The target was a bacterial DUF4087 domain-containing protein.

Target sequence: MATSRPTAPQPPVQPQSPPQPIAQTSTSFETRCGWFSNPTPGNISLYDADREWIIGVQGGHQVATDWDWPNFAPDQWVVTNVGSYGYGCACMDVRTNPATGTINDIRNVRAQAIAICQQDPALNRWANLFP

Starting minibinder sequence: GDLELLREVHRIFKEMYEAFKEAKLSSKGDKEEYEEKAYKIFEEYSKRAAEVLRKMGEEVSNWEVARFYMIYQKYGDEEEFVEKLGEALRER

Folding the sequences together gives this model.
Amino acid sequence: MATSRPTAPQPPVQPQSPPQPIAQTSTSFETRCGWFSNPTPGNISLYDADREWIIGVQGGHQVATDWDWPNFAPDQWVVTNVGSYGYGCACMDVRTNPATGTINDIRNVRAQAIAICQQDPALNRWANLFP
Amino acid sequence: GDLELLREVHRIFKEMYEAFKEAKLSSKGDKEEYEEKAYKIFEEYSKRAAEVLRKMGEEVSNWEVARFYMIYQKYGDEEEFVEKLGEALRER
């Protein structure tokens, strides 16, 4: 299946640009980098240059295979909730489903200095979430 | 009215935060015990928050409640939270 497929009819998302074909779930891993966020139990997301990607939702989507949290150093993690909940800067090797905005497979997650994400202009859209 | 309902969401999130603190203390450094308690705490309080938001005509998921709790984490003052949550709901 080499050609793009038609965009399925969707409820009233009013795109500012022409509709584009929605890629099927990737069969190869890709690297995505950005804000790795775990603000509450069971809710984990990656906010990269493209969008929020859902890693896990309490009572919903979960990555099917086991994966390891990176070892965030104390200066690589901002605690925002009691315990260890918060956010950090990370790169991940993942497979996504763009149609649902989910990460379906994780091969690894690598911690980075907070400043890398803070100073990345591609992440400016998220600055209010990750001060 | 809607303002009173938004203030009720703030109170629920404040109570949830206090419940997390109590669970952390009672777990005495046992990470898995705290995480298990915290999971149940968020499950319970997120349902209560969602029920209040439903009275405003807002159908929200557990994930969306987590997003709204991020607002509470940044804007914990009641009036700031009510303003910012109101903005977030209008932008949905």
């Amino acid at each position: 299946m080499a050609t793009s497929r038609p965009t399925a009819p969707q409820p009233p998302v009013q795109p500012q640009s022409p509709p584009q074909p929605i890629a099927q779930t990737s069969t190869s891993f890709e690297t995505r980098c950005g804000w790795f966020s775990n603000p509450t139990p069971g809710n984990i997301s990656l906010y990269d240059a493209d969008r929020e990607w859902i890693i896990g939702v309490q009572g919903g989507h979960q990555v099917a295979t086991d994966w390891d949290w990176p070892n965030f150093a104390p200066d690589q993690w901002v605690v925002t909730n009691v315990g260890s909940y918060g956010y950090g800067c990370a790169c991940m090797d993942v497979r996504t489903n763009p149609a649902t905005g989910t990460i379906n497979d994780i091969r690894n997650v690598r911690a980075q200095a907070i400043a890398i994400c803070q100073q990345d202009p591609a992440l400016n859209r998220w600055a209010n979430l990750f001060p | 009215g809607d303002l009173e309902l938004l203030r009720e969401v703030h109170r629920i999130f404040k109570e949830m935060y206090e419940a997390f603190k109590e669970a952390k203390l009672s777990s005495k450094g046992d990470k898995e015990e705290y995480e298990e308690k915290a999971y149940k705490i968020f499950e319970e309080y997120s349902k209560r928050a969602a029920e209040v938001l439903r009275k405003m005509g807002e159908e929200v998921s557990n994930w969306e409640v987590a997003r709204f709790y991020m607002i509470y984490q940044k804007y914990g003052d009641e009036e700031e939270f009510v303003e910012k949550l109101g903005e977030a709901l209008r932008e949905r």

All structures and outcomes described here were computed rather than measured, and real binding may differ.

The L6R variant was predicted to bind about as well as the starting design, which remained the running best. Neither leucine nor arginine at this position in binder helix 1 made a stable target contact, which probably explained the tolerance for a new charge.

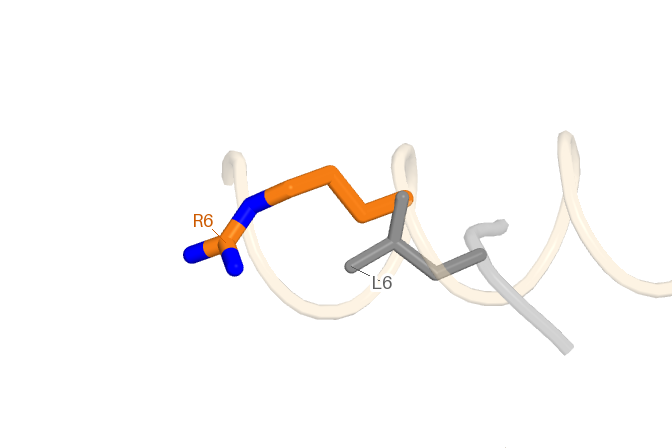
L6R, with the old side chain in gray and the new one in orange; target residues, blue in the close-ups, were too distant to be drawn here. Here and below, any dashes link polar atoms that lie close in one sampled model; the text counts only contacts that most of the models share.

Predicted binding strength for F20N/A66E was far lower than for the running best, and the design was discarded. Binder Phe20 in helix 1 had rested against target Pro41, Asn81 and Val82, and binder Ala66 in helix 3 against target Asn43. The variant could not be placed reliably on the target, so its contacts were unknown. Loss of the aromatic ring, burial of a carboxylate, or both may have been responsible.

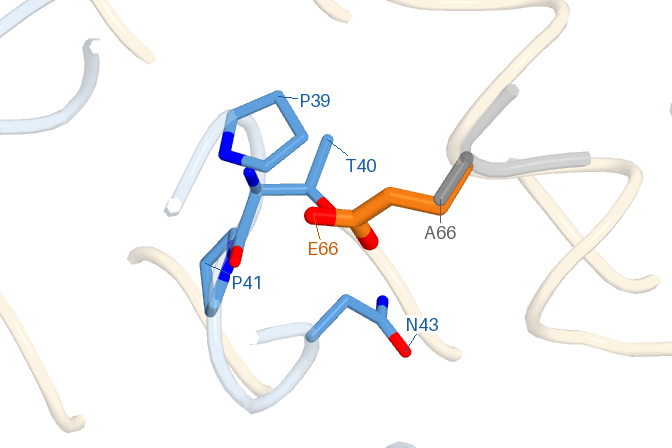
A66E, with the variant overlaid on the earlier pose beside target Pro39, Thr40, Pro41 and Asn43.

Q73L was compared with the running best, and its modelled binding was judged better. In binder helix 3, Gln73 had hydrogen-bonded to the backbone of target Pro39 and touched Thr80. Leucine gave up that bond and lay against target Thr80 and Asn81, suggesting that compact nonpolar packing was worth more here than a polar contact. This design became the running best.

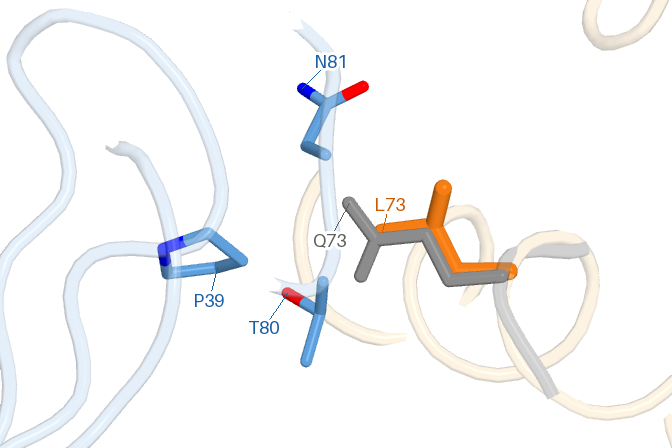
Q73L beside target Pro39, Thr80 and Asn81.

Adding A66V gave higher predicted affinity than the running best. Binder Val66 kept the contact that alanine had made with target Asn43 and also reached Pro39, while the neighboring binder Arg67 gained packing against target Tyr47 and Leu129. The small branched side chain probably filled space that alanine had left empty. A66V was carried forward with Q73L.

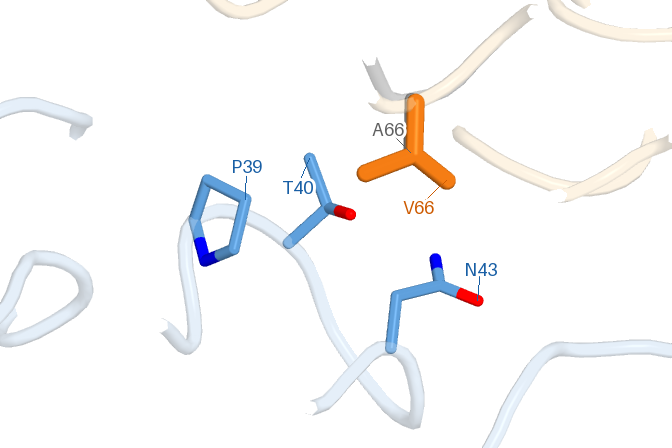
A66V with target Pro39, Thr40 and Asn43.

K31R seemed not to matter for predicted binding and was not retained. Lysine and arginine at this site in binder helix 2 both only grazed target Ser84, so the exchange kept the same charge at the edge of the interface.

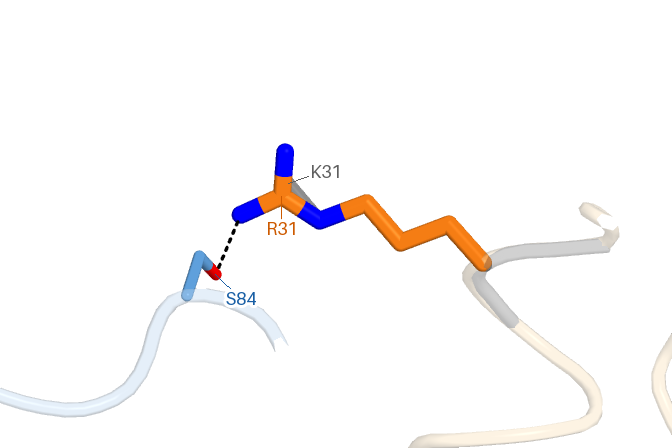
K31R near target Ser84.

In the K24G mutant, computed binding was preserved. Binder Lys24 in helix 1 had leaned on target Val82 and Gly83, whereas glycine made no lasting contact, and binder Phe20 also lost its packing against target Pro41 and Asn81. A new contact between binder Tyr34 and target Gly83 may have compensated in part. The lysine appeared dispensable, but the running best was unchanged.

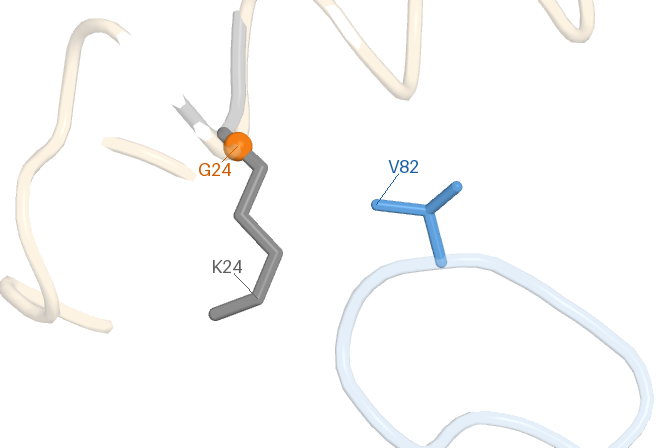
K24G near target Val82, with the old binder overlaid on the new pose.

The F42W variant was expected to bind about as well as the running best and was not adopted. In binder helix 2, tryptophan covered target Thr40 and Gln58 just as phenylalanine had. Either aromatic ring apparently served, and the larger one found no additional partner.

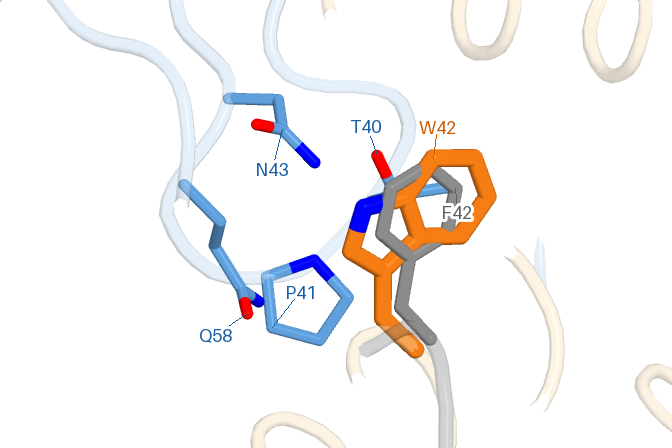
F42W with target Thr40, Pro41, Asn43 and Gln58.

Modelled binding strength for M70W fell far below that of the running best, so methionine was kept. Binder Met70 in helix 3 had nestled among target Pro39, Tyr47, Leu129 and Phe130. Tryptophan lost the Pro39 contact, and binder Val66 and Arg67 lost their packing against target Pro39 and Tyr47, respectively. This hydrophobic pocket probably accommodated a flexible chain more readily than a broad, rigid ring.

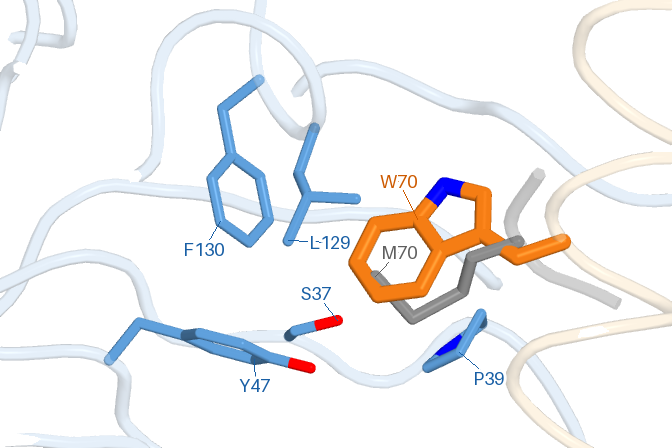
M70W among target Ser37, Pro39, Tyr47, Leu129 and Phe130.

When L73W was set against the running best, its predicted binding was worse. Binder Trp73 still touched target Thr80, hydrogen-bonded to its backbone and reached Pro131, but lacked leucine's contact with target Asn81. Packing was also lost between binder Lys21 and target Val82, and between binder Arg67 and target Tyr47. As with glutamine, a backbone hydrogen bond seemed a poor substitute for the fit of leucine, which was retained.

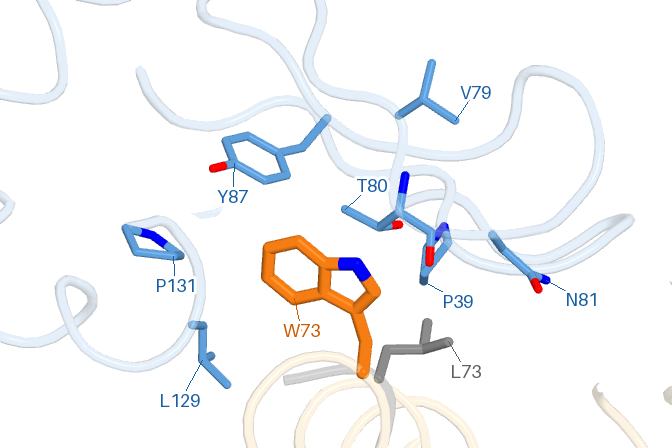
L73W with nearby target residues, including Pro39, Thr80, Asn81 and Pro131.

V66N/M70Y had far lower computed affinity than the running best and was dropped. Binder Asn66 stayed against target Asn43 but traded packing with Pro39 for a hydrogen bond to Thr40. Binder Tyr70 kept contact with target Pro39, Leu129 and Phe130, but both it and binder Arg67 were out of contact with target Tyr47. The result was consistent with a poor fit for aromatic rings at position 70, although the polar residue at 66 could also have contributed.

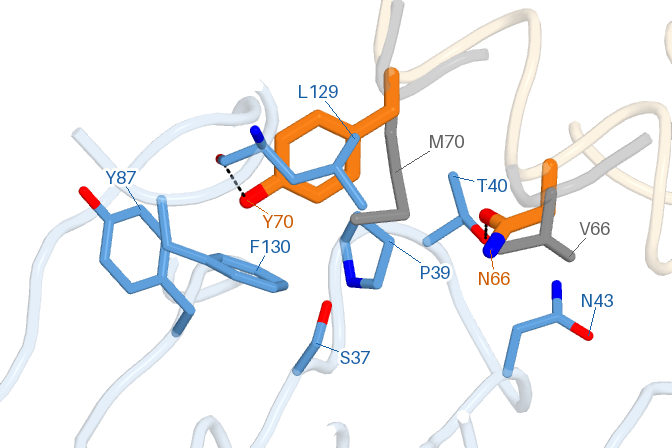
V66N/M70Y with surrounding target residues, including Pro39, Thr40, Asn43, Leu129 and Phe130.

R67Q appeared to make little difference to predicted binding, and arginine stayed. Binder Gln67 kept the hydrogen bond to target Tyr47 but lost the salt bridge to Glu52 and the packing against Tyr47 and Leu129. Binder Trp63 gained contacts with target Ser45 and Tyr47, possibly offsetting these losses. The salt bridge therefore did not seem essential.

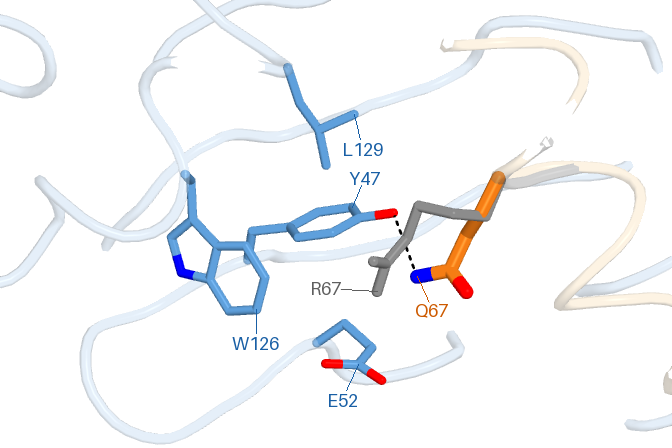
R67Q with target Tyr47, Glu52, Trp126 and Leu129.

The Y17K mutant preserved modelled binding without displacing the running best. In binder helix 1, lysine lay against target Val82 as tyrosine had, its methylene groups presumably standing in for the ring.

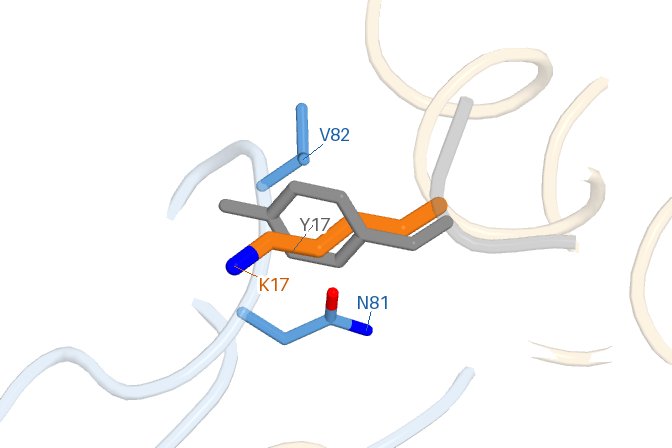
Y17K beside target Asn81 and Val82.

The Y17G/A38E variant was predicted to bind far worse than the running best and was set aside. Binder Gly17 no longer held target Val82. In binder helix 2, Ala38 had touched target Pro41, whereas glutamate packed against and hydrogen-bonded to target Tyr85. Binder Tyr34 meanwhile lost its hydrogen bond to the target Val82 backbone and its packing against Val82 and Tyr85. A looser grip around target Val82 was a plausible cause, but neither mutation was tested alone.

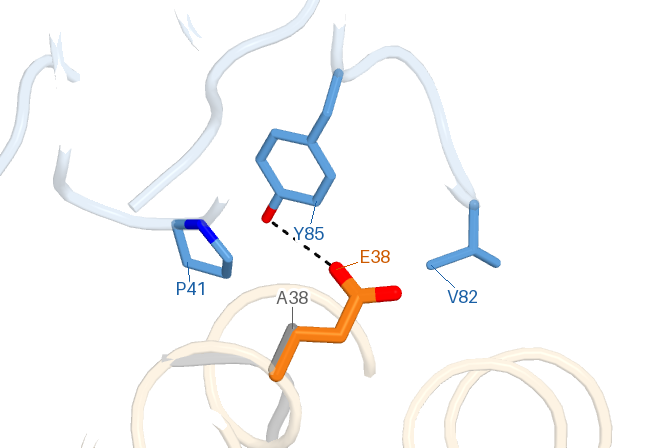
A38E near target Pro41, Val82 and Tyr85, with the old binder overlaid on the new pose.

Predicted binding strength for K24L/W63P was higher than for the running best, and both mutations were carried forward. Binder Leu24 kept contact with target Val82 but not Gly83. Binder Pro63 kept tryptophan's contacts with target Ile54 and Val57 but not Glu52. Elsewhere, binder Glu35 gained packing against target Pro41 and a hydrogen bond to Tyr85, and binder Lys74 bonded to the backbone of target Ala127, although binder Phe20, Val66 and Arg67 lost some contact. Leucine suited a nonpolar partner, and proline is often tolerated early in a helix, so the pair may have let the binder settle more favorably. Their separate contributions were unresolved.

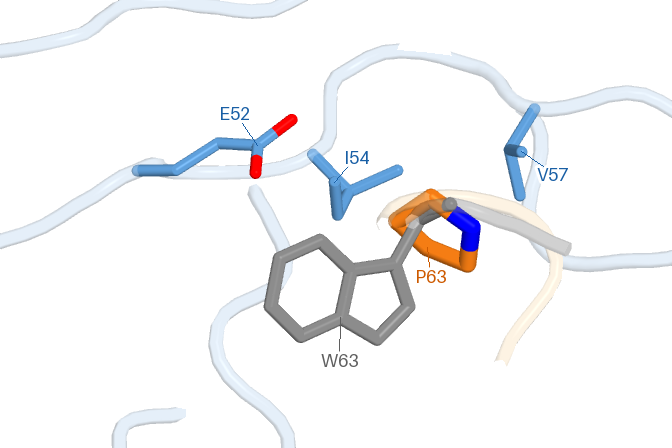
W63P near target Glu52, Ile54 and Val57, with the old binder overlaid on the new pose.

Y17S/V66Q was assessed against this new running best, and its computed binding was judged far worse. Binder Ser17 only brushed target Val82, where tyrosine had packed. Binder Gln66 kept contact with target Asn43, reached Pro39 and hydrogen-bonded to Thr40. However, binder Glu35 lost its hold on target Pro41 and Tyr85, and binder Tyr69 lost its hydrogen bond to target Asn81. The short residue at 17 or the longer polar one at 66 may have unsettled the interface, and neither was kept.

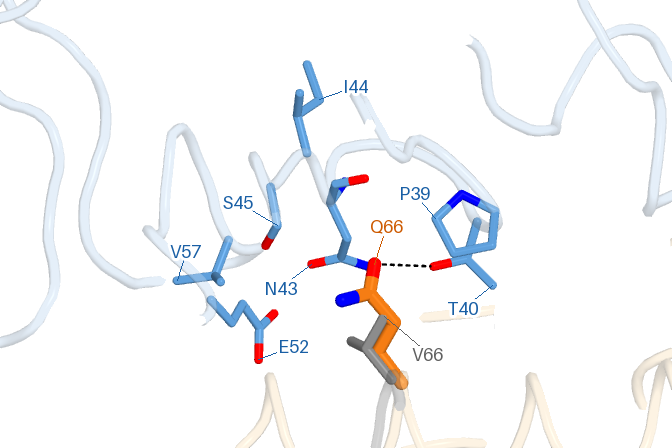
V66Q with nearby target residues, including Pro39, Thr40, Asn43 and Val57.

K74V had a predicted affinity similar to that of the running best and was not adopted. At the end of binder helix 3, Lys74 had hydrogen-bonded to the backbones of target Ala127 and Phe130 and touched Leu129. Valine lay against target Leu129 and Pro131, and binder Tyr75 gained a hydrogen bond to target Asn128. The gains and losses apparently balanced.

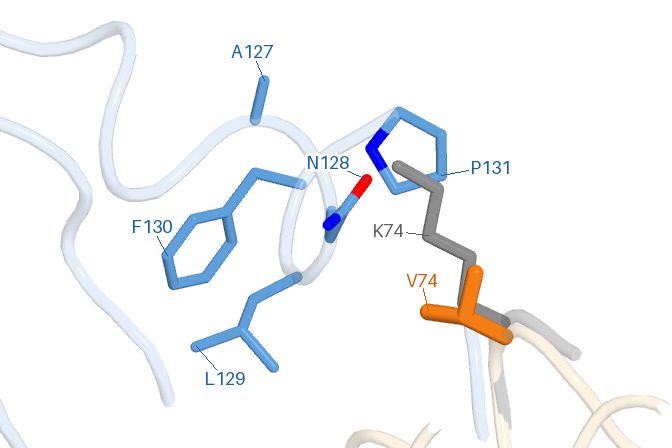
K74V beside target Ala127, Asn128, Leu129, Phe130 and Pro131.

The best design overall was K24L/W63P/A66V/Q73L. It was predicted to bind far better than the starting design, and its interface was modelled with confidence.

Final sequence: GDLELLREVHRIFKEMYEAFKEALLSSKGDKEEYEEKAYKIFEEYSKRAAEVLRKMGEEVSNPEVVRFYMIYLKYGDEEEFVEKLGEALRER

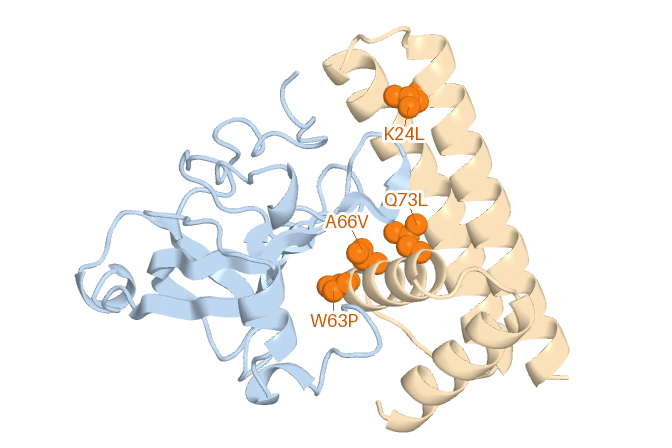
The final complex, with the target in pale blue, the binder in pale orange and the side chains that differ from the start as orange spheres.

Against this target, the predictions favored nonpolar side chains of modest size along binder helix 3: valine at 66 against target Asn43, methionine at 70 among target Pro39, Tyr47, Leu129 and Phe130, and leucine at 73 against target Thr80 and Asn81. They also favored keeping target Val82 enclosed by binder Tyr17, Phe20, Lys21 and Tyr34, with lysine an acceptable alternative at 17. Binder Leu24 and Pro63, facing target Val82 and Ile54/Val57 respectively, were favored as a pair. Either phenylalanine or tryptophan served at binder position 42, and the mutations tried at 6, 31, 67 and 74 mattered little.

The predictions disfavored tryptophan at binder position 73 and, strongly, at 70. Designs with a polar or charged residue at 66, a very small one at 17, asparagine at 20, glutamate at 38 or tyrosine at 70 also fared much worse, although these appeared only in double mutants. At the center of the interface, the predictions favored close nonpolar fit over extra bulk or added hydrogen bonds.